# Side-chain swaps in an antibody Fv against a Ferroacidibacillus cytosolic protein

The target is a cytosolic protein from Ferroacidibacillus organovorans.

Target sequence: MIEEDVMYDEQETTETRFIGILGQVGRYDLAITKSTHFFGKSLVTNLTNGRSGVLDREDCENVELLMHVFHVNVEEASELSAILPDCV

Starting Fv, numbered sequentially along each chain: VH: EVQLLESGPELVRLGASVKVSCKASGYTNSFYLDYWVKQSHGKSLEWIGYILPNNGRSSYNQKFKGKATLTVDKSSSTAFMHLNSLTSEDSAVYYCARFAVYRETGEPNYYWGQGTSVTVSS VL: DIVMTQAAPSVPVTPGESVSISCRSSKSLVNYLGNNALYWFLQRPGQSPQLLIYRGTNRASGVPDRFSGSGSGTAFTLRISKVEAEDVGVYYCMQTEELPLTFGGGTKLDVK

Every structure and outcome here is a computer prediction of the interface, not a laboratory measurement.

Round 1. Heavy-chain Ser30→Thr and Arg103→Gly, with light-chain Leu99→Lys, give a large predicted loss against the starting design, which remains the incumbent. No reliable complex emerges. Ser30 and Arg103 only graze target Gln24, whereas Leu99 rests against target Glu64 and Met67. Burying a charge beside methionine could be costly, but no swap is isolated.

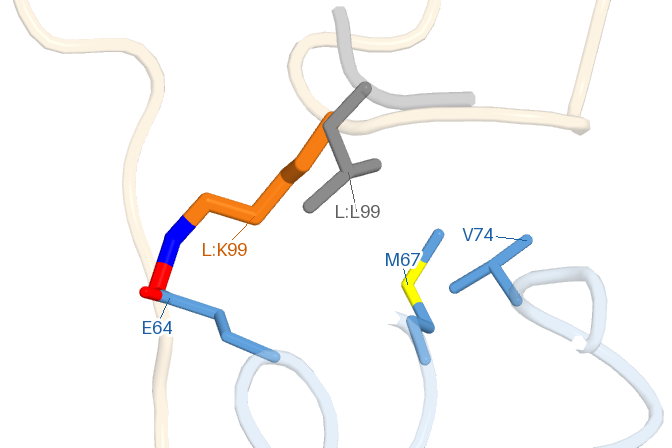
Light-chain Leu99→Lys near target Glu64, Met67 and Val74, with the old side chain gray, the new one orange and target residues blue. Throughout, dashed lines are the polar contacts of just the one model drawn; the text follows the consensus of the predictions, so the two can differ.

Round 2. Light-chain Tyr32→Asp brings a predicted gain and becomes the incumbent. The tyrosine hydrogen-bonds to the target's Arg27 backbone and spreads across Tyr28, Thr48, Asn49, Val72 and Glu76; aspartate touches just Asn49, accepting a hydrogen bond. The smaller residue may let its loop settle, since light-chain Leu33 now reaches target Thr48 and light-chain Asn35 bonds to target Glu76. Heavy-chain Ser30 also bonds to target Gln24.

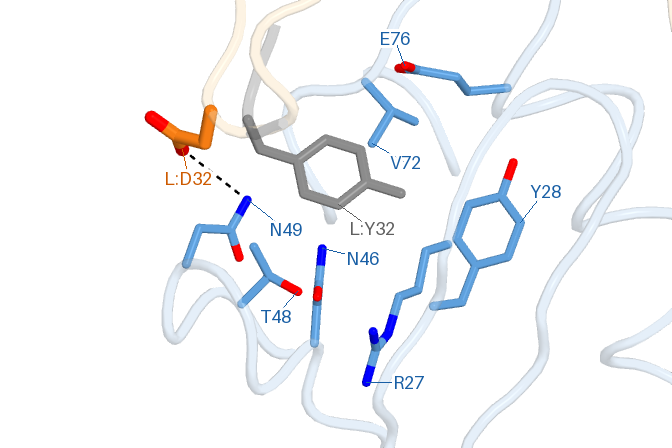
Light-chain Tyr32→Asp with target Arg27, Tyr28, Asn49 and Glu76.

Round 3. Heavy-chain Leu33→Arg, Asn55→Met and Ser59→Leu produce a large predicted loss, with no dependable pose. Leu33 lies against target Val74, an awkward neighbor for a charge. Methionine and leucine cannot reproduce the hydrogen bonds from Asn55 to the target's Glu61 backbone and from Ser59 to its Glu64. Any of these could contribute.

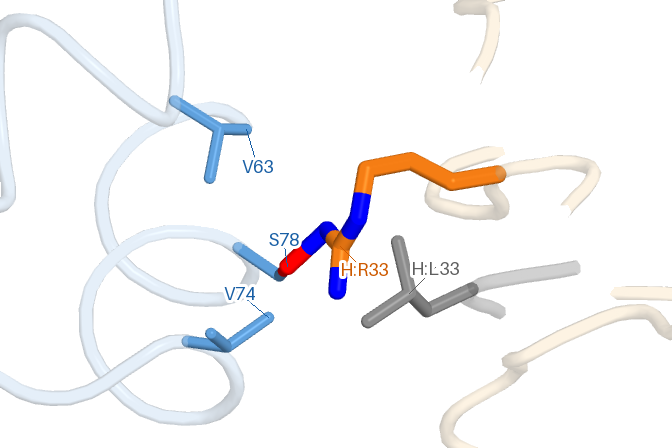
Heavy-chain Leu33→Arg with target Val63, Val74 and Ser78.

Round 4. Heavy-chain Phe99→Trp is a predicted loss. Both rings, in CDR-H3, contact target Val25 and Glu75, so the extra bulk finds no new partner. The bond from heavy-chain Ser30 to target Gln24 disappears, perhaps reflecting a small displacement.

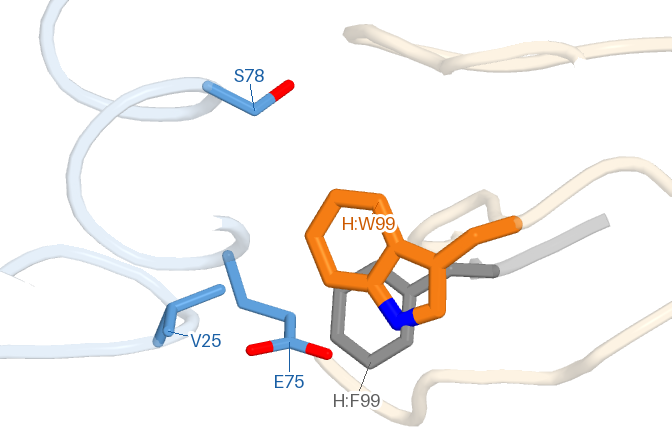
Heavy-chain Phe99→Trp with target Val25, Glu75 and Ser78.

Round 5. Heavy-chain Tyr110→Glu, with light-chain Asp32→Arg and Arg55→Ser, leads to a large predicted loss. The model cannot place the Fv with confidence. Glutamate would put negative charge where Tyr110 bonds to target Glu75, a plausible penalty. The other swaps replace residues that meet target Asn49 and Val25, respectively, so the cause stays open.

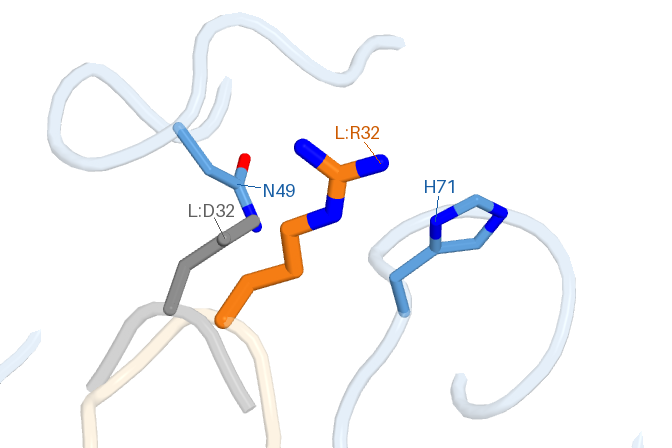
Light-chain Asp32→Arg with target Asn49 and His71.

Round 6. Heavy-chain Asn29→Thr and Asn55→Thr, with light-chain Leu33→Asn, yield a predicted loss. Position 29 makes no lasting contact either way. Thr55 loses the bond to the target's Glu61 backbone, and Asn33 trades packing against target Tyr28, Thr48 and Glu76 for a hydrogen bond to Glu76. That bond apparently cannot cover the combined cost.

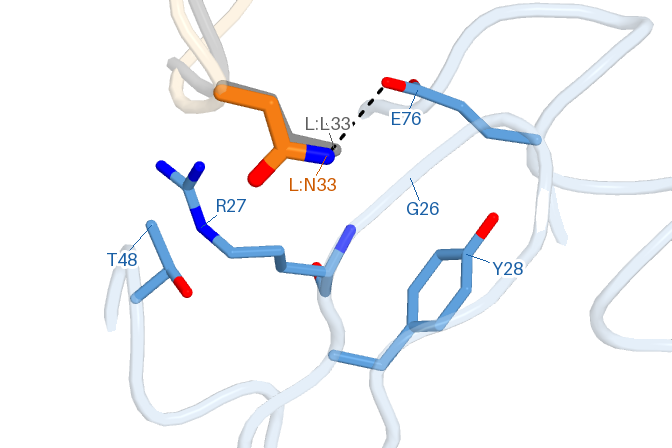
Light-chain Leu33→Asn with target Tyr28, Thr48 and Glu76.

Round 7. Heavy-chain Ser59→Tyr, with light-chain Glu98→Asn and Leu99→Ile, leaves the prediction essentially level, and the incumbent stays. Tyr59 bonds to the target's Val63 backbone instead of Glu64, Ile99 keeps target Met67 while exchanging Glu64 for Val74, and position 98 remains peripheral. Heavy-chain Tyr50 shifts toward target Val74 and Ser78. The patch seems to accept an alternative arrangement.

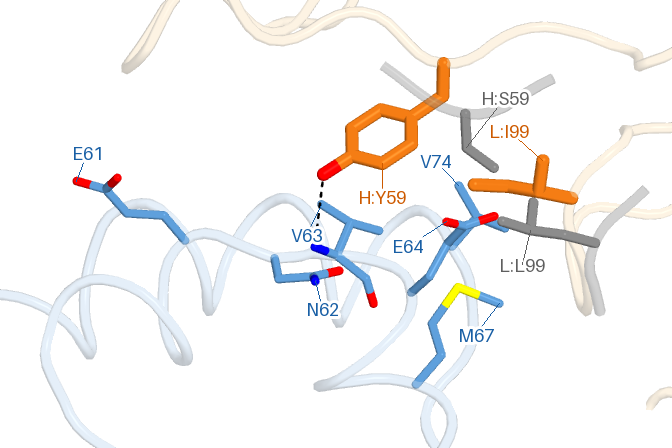
Light-chain Leu99→Ile and heavy-chain Ser59→Tyr with target Val63, Glu64, Met67 and Val74.

Round 8. Light-chain Tyr39→Arg causes a large predicted loss. A salt bridge replaces the tyrosine's hydrogen bond to target Glu75, but heavy-chain Ser30, Tyr50 and Asn55 lose contacts with target Gln24, Val63 and Glu61, respectively. The longer, charged side chain may shift the whole docking arrangement; complementary charge alone does not ensure a fit.

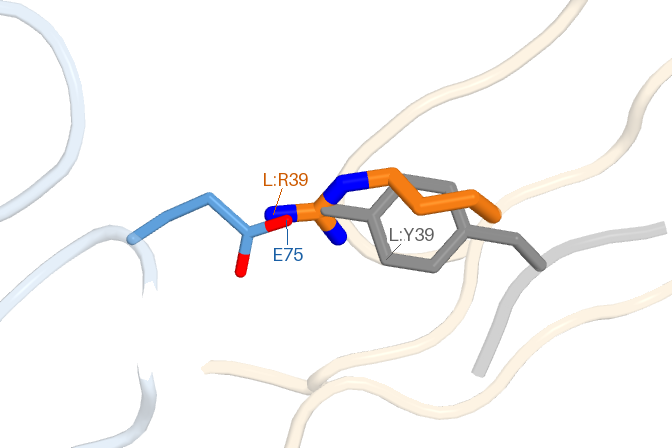
Light-chain Tyr39→Arg with target Glu75.

Round 9. Heavy-chain Val101→Ser, with light-chain Tyr39→Ser and Glu97→Leu, results in a large predicted loss. Ser101 gives up valine's packing against target Gln24, and Ser39 seems too short to bond to target Glu75. Position 97 stays marginal. The shortened side chains are the likelier causes, and new contacts from heavy-chain Phe31 and Pro108 do not compensate.

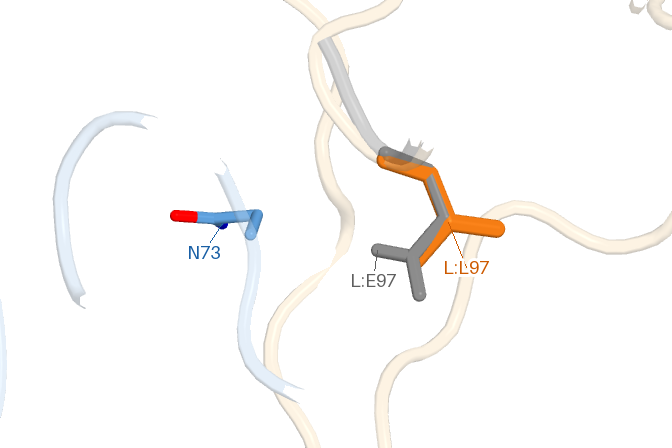
Light-chain Glu97→Leu with target Asn73.

Round 10. Heavy-chain Leu52→Ile, Phe99→Tyr and Tyr110→Trp incur a large predicted loss. Ile52 preserves contact with target Val63, but Tyr99 leaves target Val25 and Trp110 loses the hydrogen bond to target Glu75. Enlarging both rings near that glutamate may disturb the fit, though their separate effects are unknown.

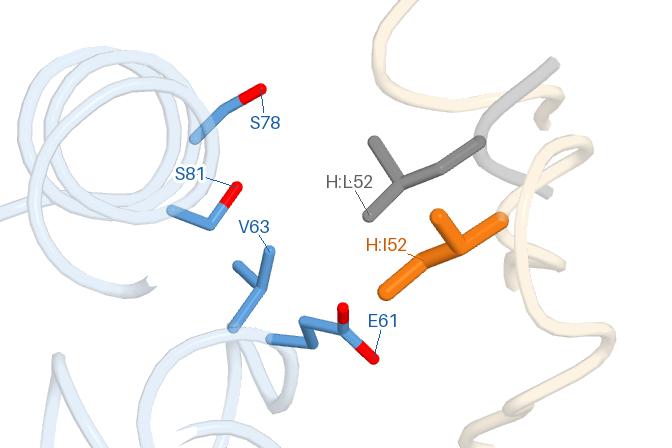
Heavy-chain Leu52→Ile with target Glu61, Val63, Ser78 and Ser81.

Round 11. Heavy-chain Tyr50→Leu makes no appreciable predicted difference and is not kept. Tyrosine touches target Val63 and bonds to the Glu64 backbone, while leucine merely brushes target Val74. These CDR-H2 contacts look useful, yet appear dispensable.

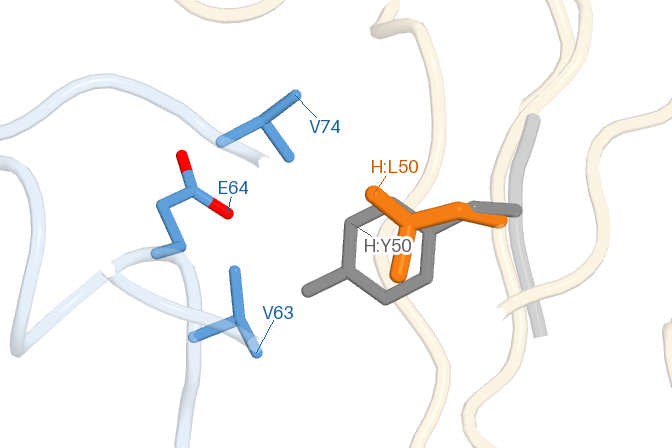
Heavy-chain Tyr50→Leu with target Val63, Glu64 and Val74.

Round 12. Heavy-chain Ser59→Asn and Phe99→Asn, with light-chain Glu97→Leu, register a large predicted loss. Asn59 retains the bond to target Glu64 and Leu97 remains at the margin. Asn99, however, loses the ring's packing against target Val25 and Glu75, making it the leading suspect. Heavy-chain Asn55 also releases the target's Glu61 backbone.

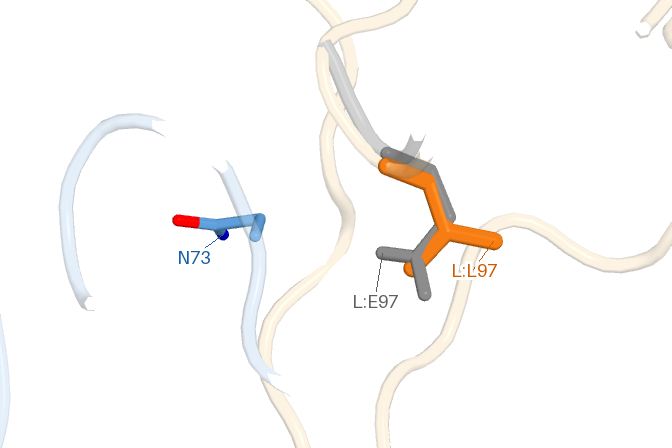
Light-chain Glu97→Leu beside target Asn73.

Round 13. Heavy-chain Asn55→Ser gives a predicted loss. Asparagine bonds to the target's Glu61 backbone, whereas serine holds no consistent contact, and heavy-chain Ser30 again loses target Gln24. Together with Thr55 in round 6, this suggests that a short hydroxyl side chain lacks the amide's reach.

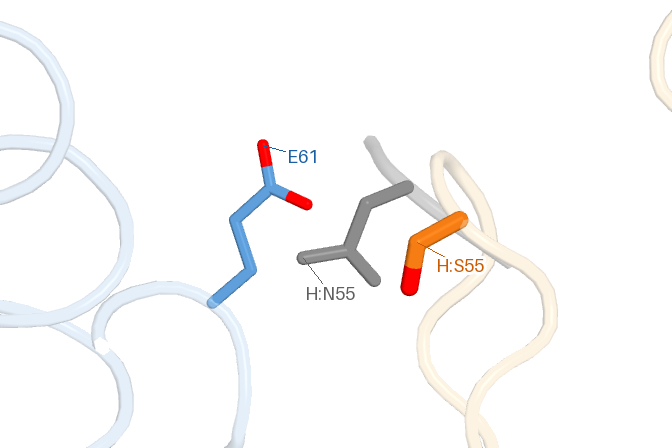
Heavy-chain Asn55→Ser with target Glu61.

Round 14. With light-chain Thr96→Ser comes a predicted loss. Serine preserves both the backbone-to-backbone bond with target Val74 and the bond to target Glu75, but no longer nestles against them. Threonine's methyl group evidently adds a close fit that hydrogen bonding alone does not supply.

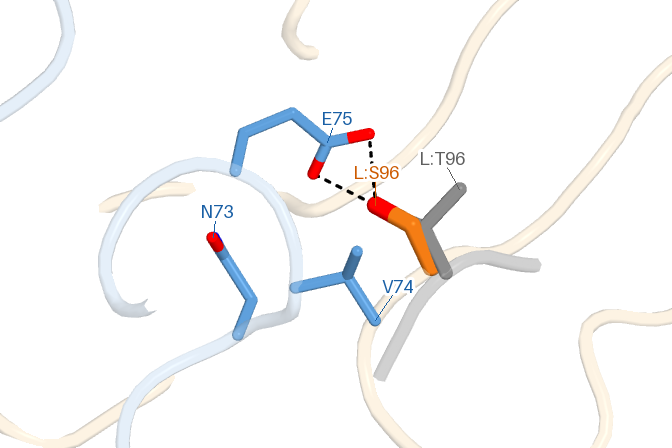
Light-chain Thr96→Ser with target Asn73, Val74 and Glu75.

Round 15. Heavy-chain Tyr102→Pro, with light-chain Asn35→Ser and Glu97→Asp, delivers a predicted gain, and all three enter the incumbent. Position 102 still has no persistent target contact, Ser35 keeps the bond to target Glu76, and Asp97 skims target Met67, Val72 and Asn73 as before. The contacts do not explain the gain. Proline might stiffen CDR-H3, but no swap can be credited individually.

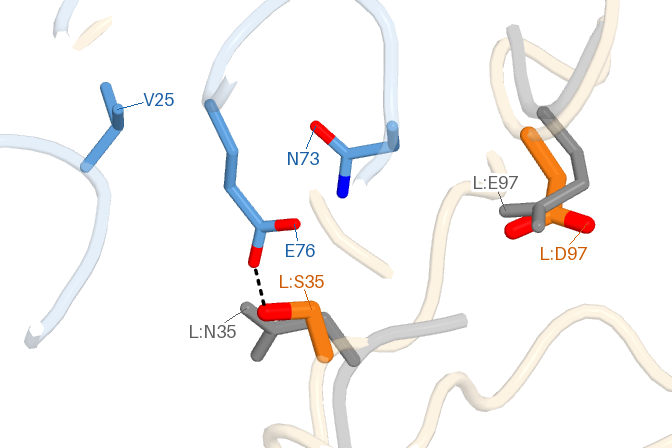
Light-chain Asn35→Ser and Glu97→Asp with target Val25, Asn73 and Glu76.

Round 16. Heavy-chain Leu52→His earns a predicted gain and is carried forward. Leucine presses against target Val63, while histidine only lightly touches Val63 and Ser81. Heavy-chain Leu33 moves from target Val74 to Val63, and heavy-chain Tyr50 and Ser59 close on target Glu64. This repacking may be the benefit, even though heavy-chain Arg57 leaves target Glu61 and heavy-chain Phe99 leaves target Val25.

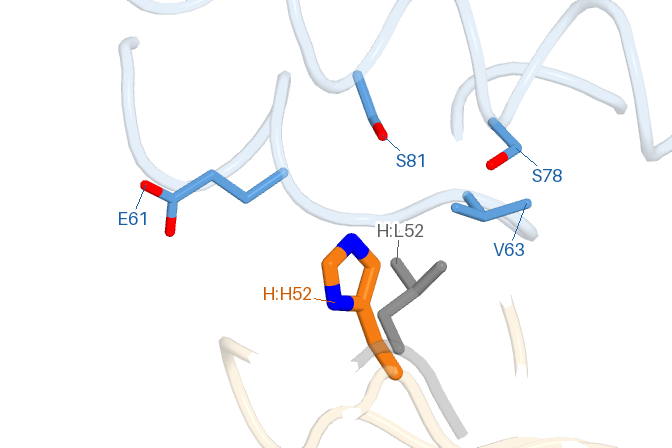
Heavy-chain Leu52→His with target Glu61, Val63, Ser78 and Ser81.

Round 17. Light-chain Thr96→Asp shows a predicted loss. The backbone bond and packing with target Val74 survive, but a carboxylate now sits beside target Glu75 in place of a hydrogen-bond donor. Repulsion probably outweighs a new salt bridge between light-chain Arg55 and that glutamate.

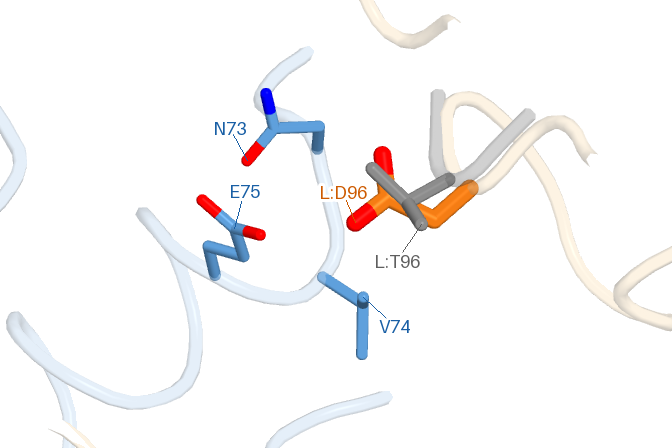
Light-chain Thr96→Asp with target Asn73, Val74 and Glu75.

Round 18. Heavy-chain Asn55→Ser, with light-chain Tyr39→Phe and Leu99→Trp, amounts to a predicted loss. Ser55 and Phe39 still touch target Glu61 and Glu75, respectively, but without hydrogen bonds. Trp99 adds contact with target Val74, while heavy-chain Tyr50 and Ser59 lose their packing against target Glu64. Round 13 implicates Ser55, though the other swaps may contribute.

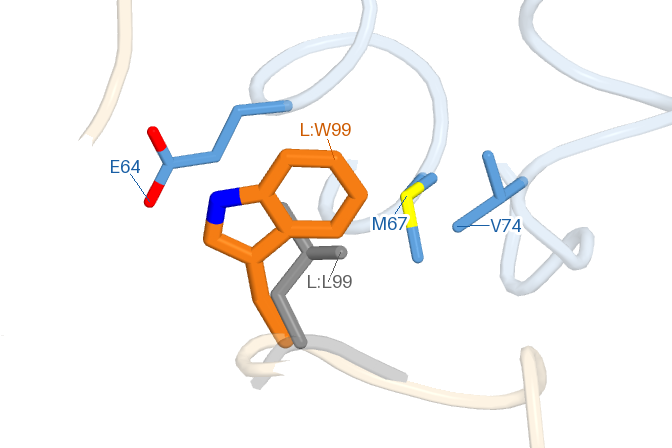
Light-chain Leu99→Trp with target Glu64, Met67 and Val74.

The best design is the incumbent from round 16, a large predicted gain over the start with a confidently modelled interface. It carries heavy-chain Leu52→His and Tyr102→Pro, and light-chain Tyr32→Asp, Asn35→Ser and Glu97→Asp.

Final sequence: VH: EVQLLESGPELVRLGASVKVSCKASGYTNSFYLDYWVKQSHGKSLEWIGYIHPNNGRSSYNQKFKGKATLTVDKSSSTAFMHLNSLTSEDSAVYYCARFAVPRETGEPNYYWGQGTSVTVSS VL: DIVMTQAAPSVPVTPGESVSISCRSSKSLVNDLGSNALYWFLQRPGQSPQLLIYRGTNRASGVPDRFSGSGSGTAFTLRISKVEAEDVGVYYCMQTDELPLTFGGGTKLDVK

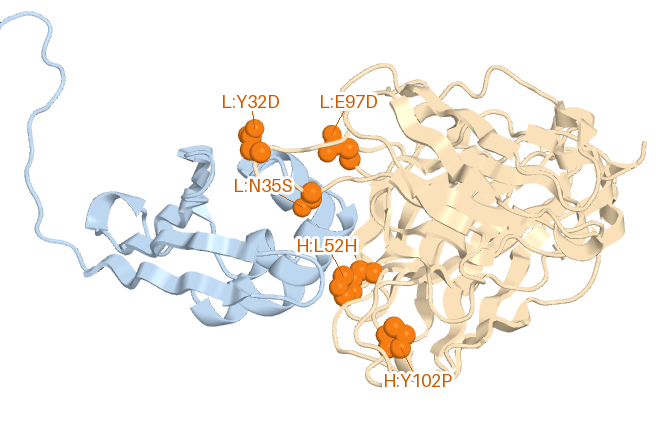
The whole final complex, with the target pale blue, the binder pale orange and side chains that differ from the start as orange spheres.

The predictions favor a binder that surrounds the target's helical Val74, Glu75 and Glu76 with well-fitted, neutral side chains. Glu75 takes hydrogen bonds from light-chain Tyr39 and Thr96 and heavy-chain Tyr110, with heavy-chain Phe99 alongside. Glu76 takes small polar donors at light-chain positions 31 and 35. Light-chain Thr96 also pairs with the Val74 backbone, and light-chain Leu99 and Leu101 give nonpolar cover to target Met67 and Val74.

Farther out, the predictions favor an amide at heavy-chain 55 for the target's Glu61 backbone, and a small aspartate at light-chain 32 for target Asn49. Histidine outperforms leucine at heavy-chain 52, while heavy-chain 50 is tolerant. Heavy-chain Arg57 forms a salt bridge with target Glu58, though its value is untested.

The clearest things to avoid are arginine at light-chain 39, serine or aspartate at light-chain 96, tryptophan at heavy-chain 99 and serine at heavy-chain 55. Acidic as this surface is, the predictions favor precise shape and hydrogen bonding over added positive charge.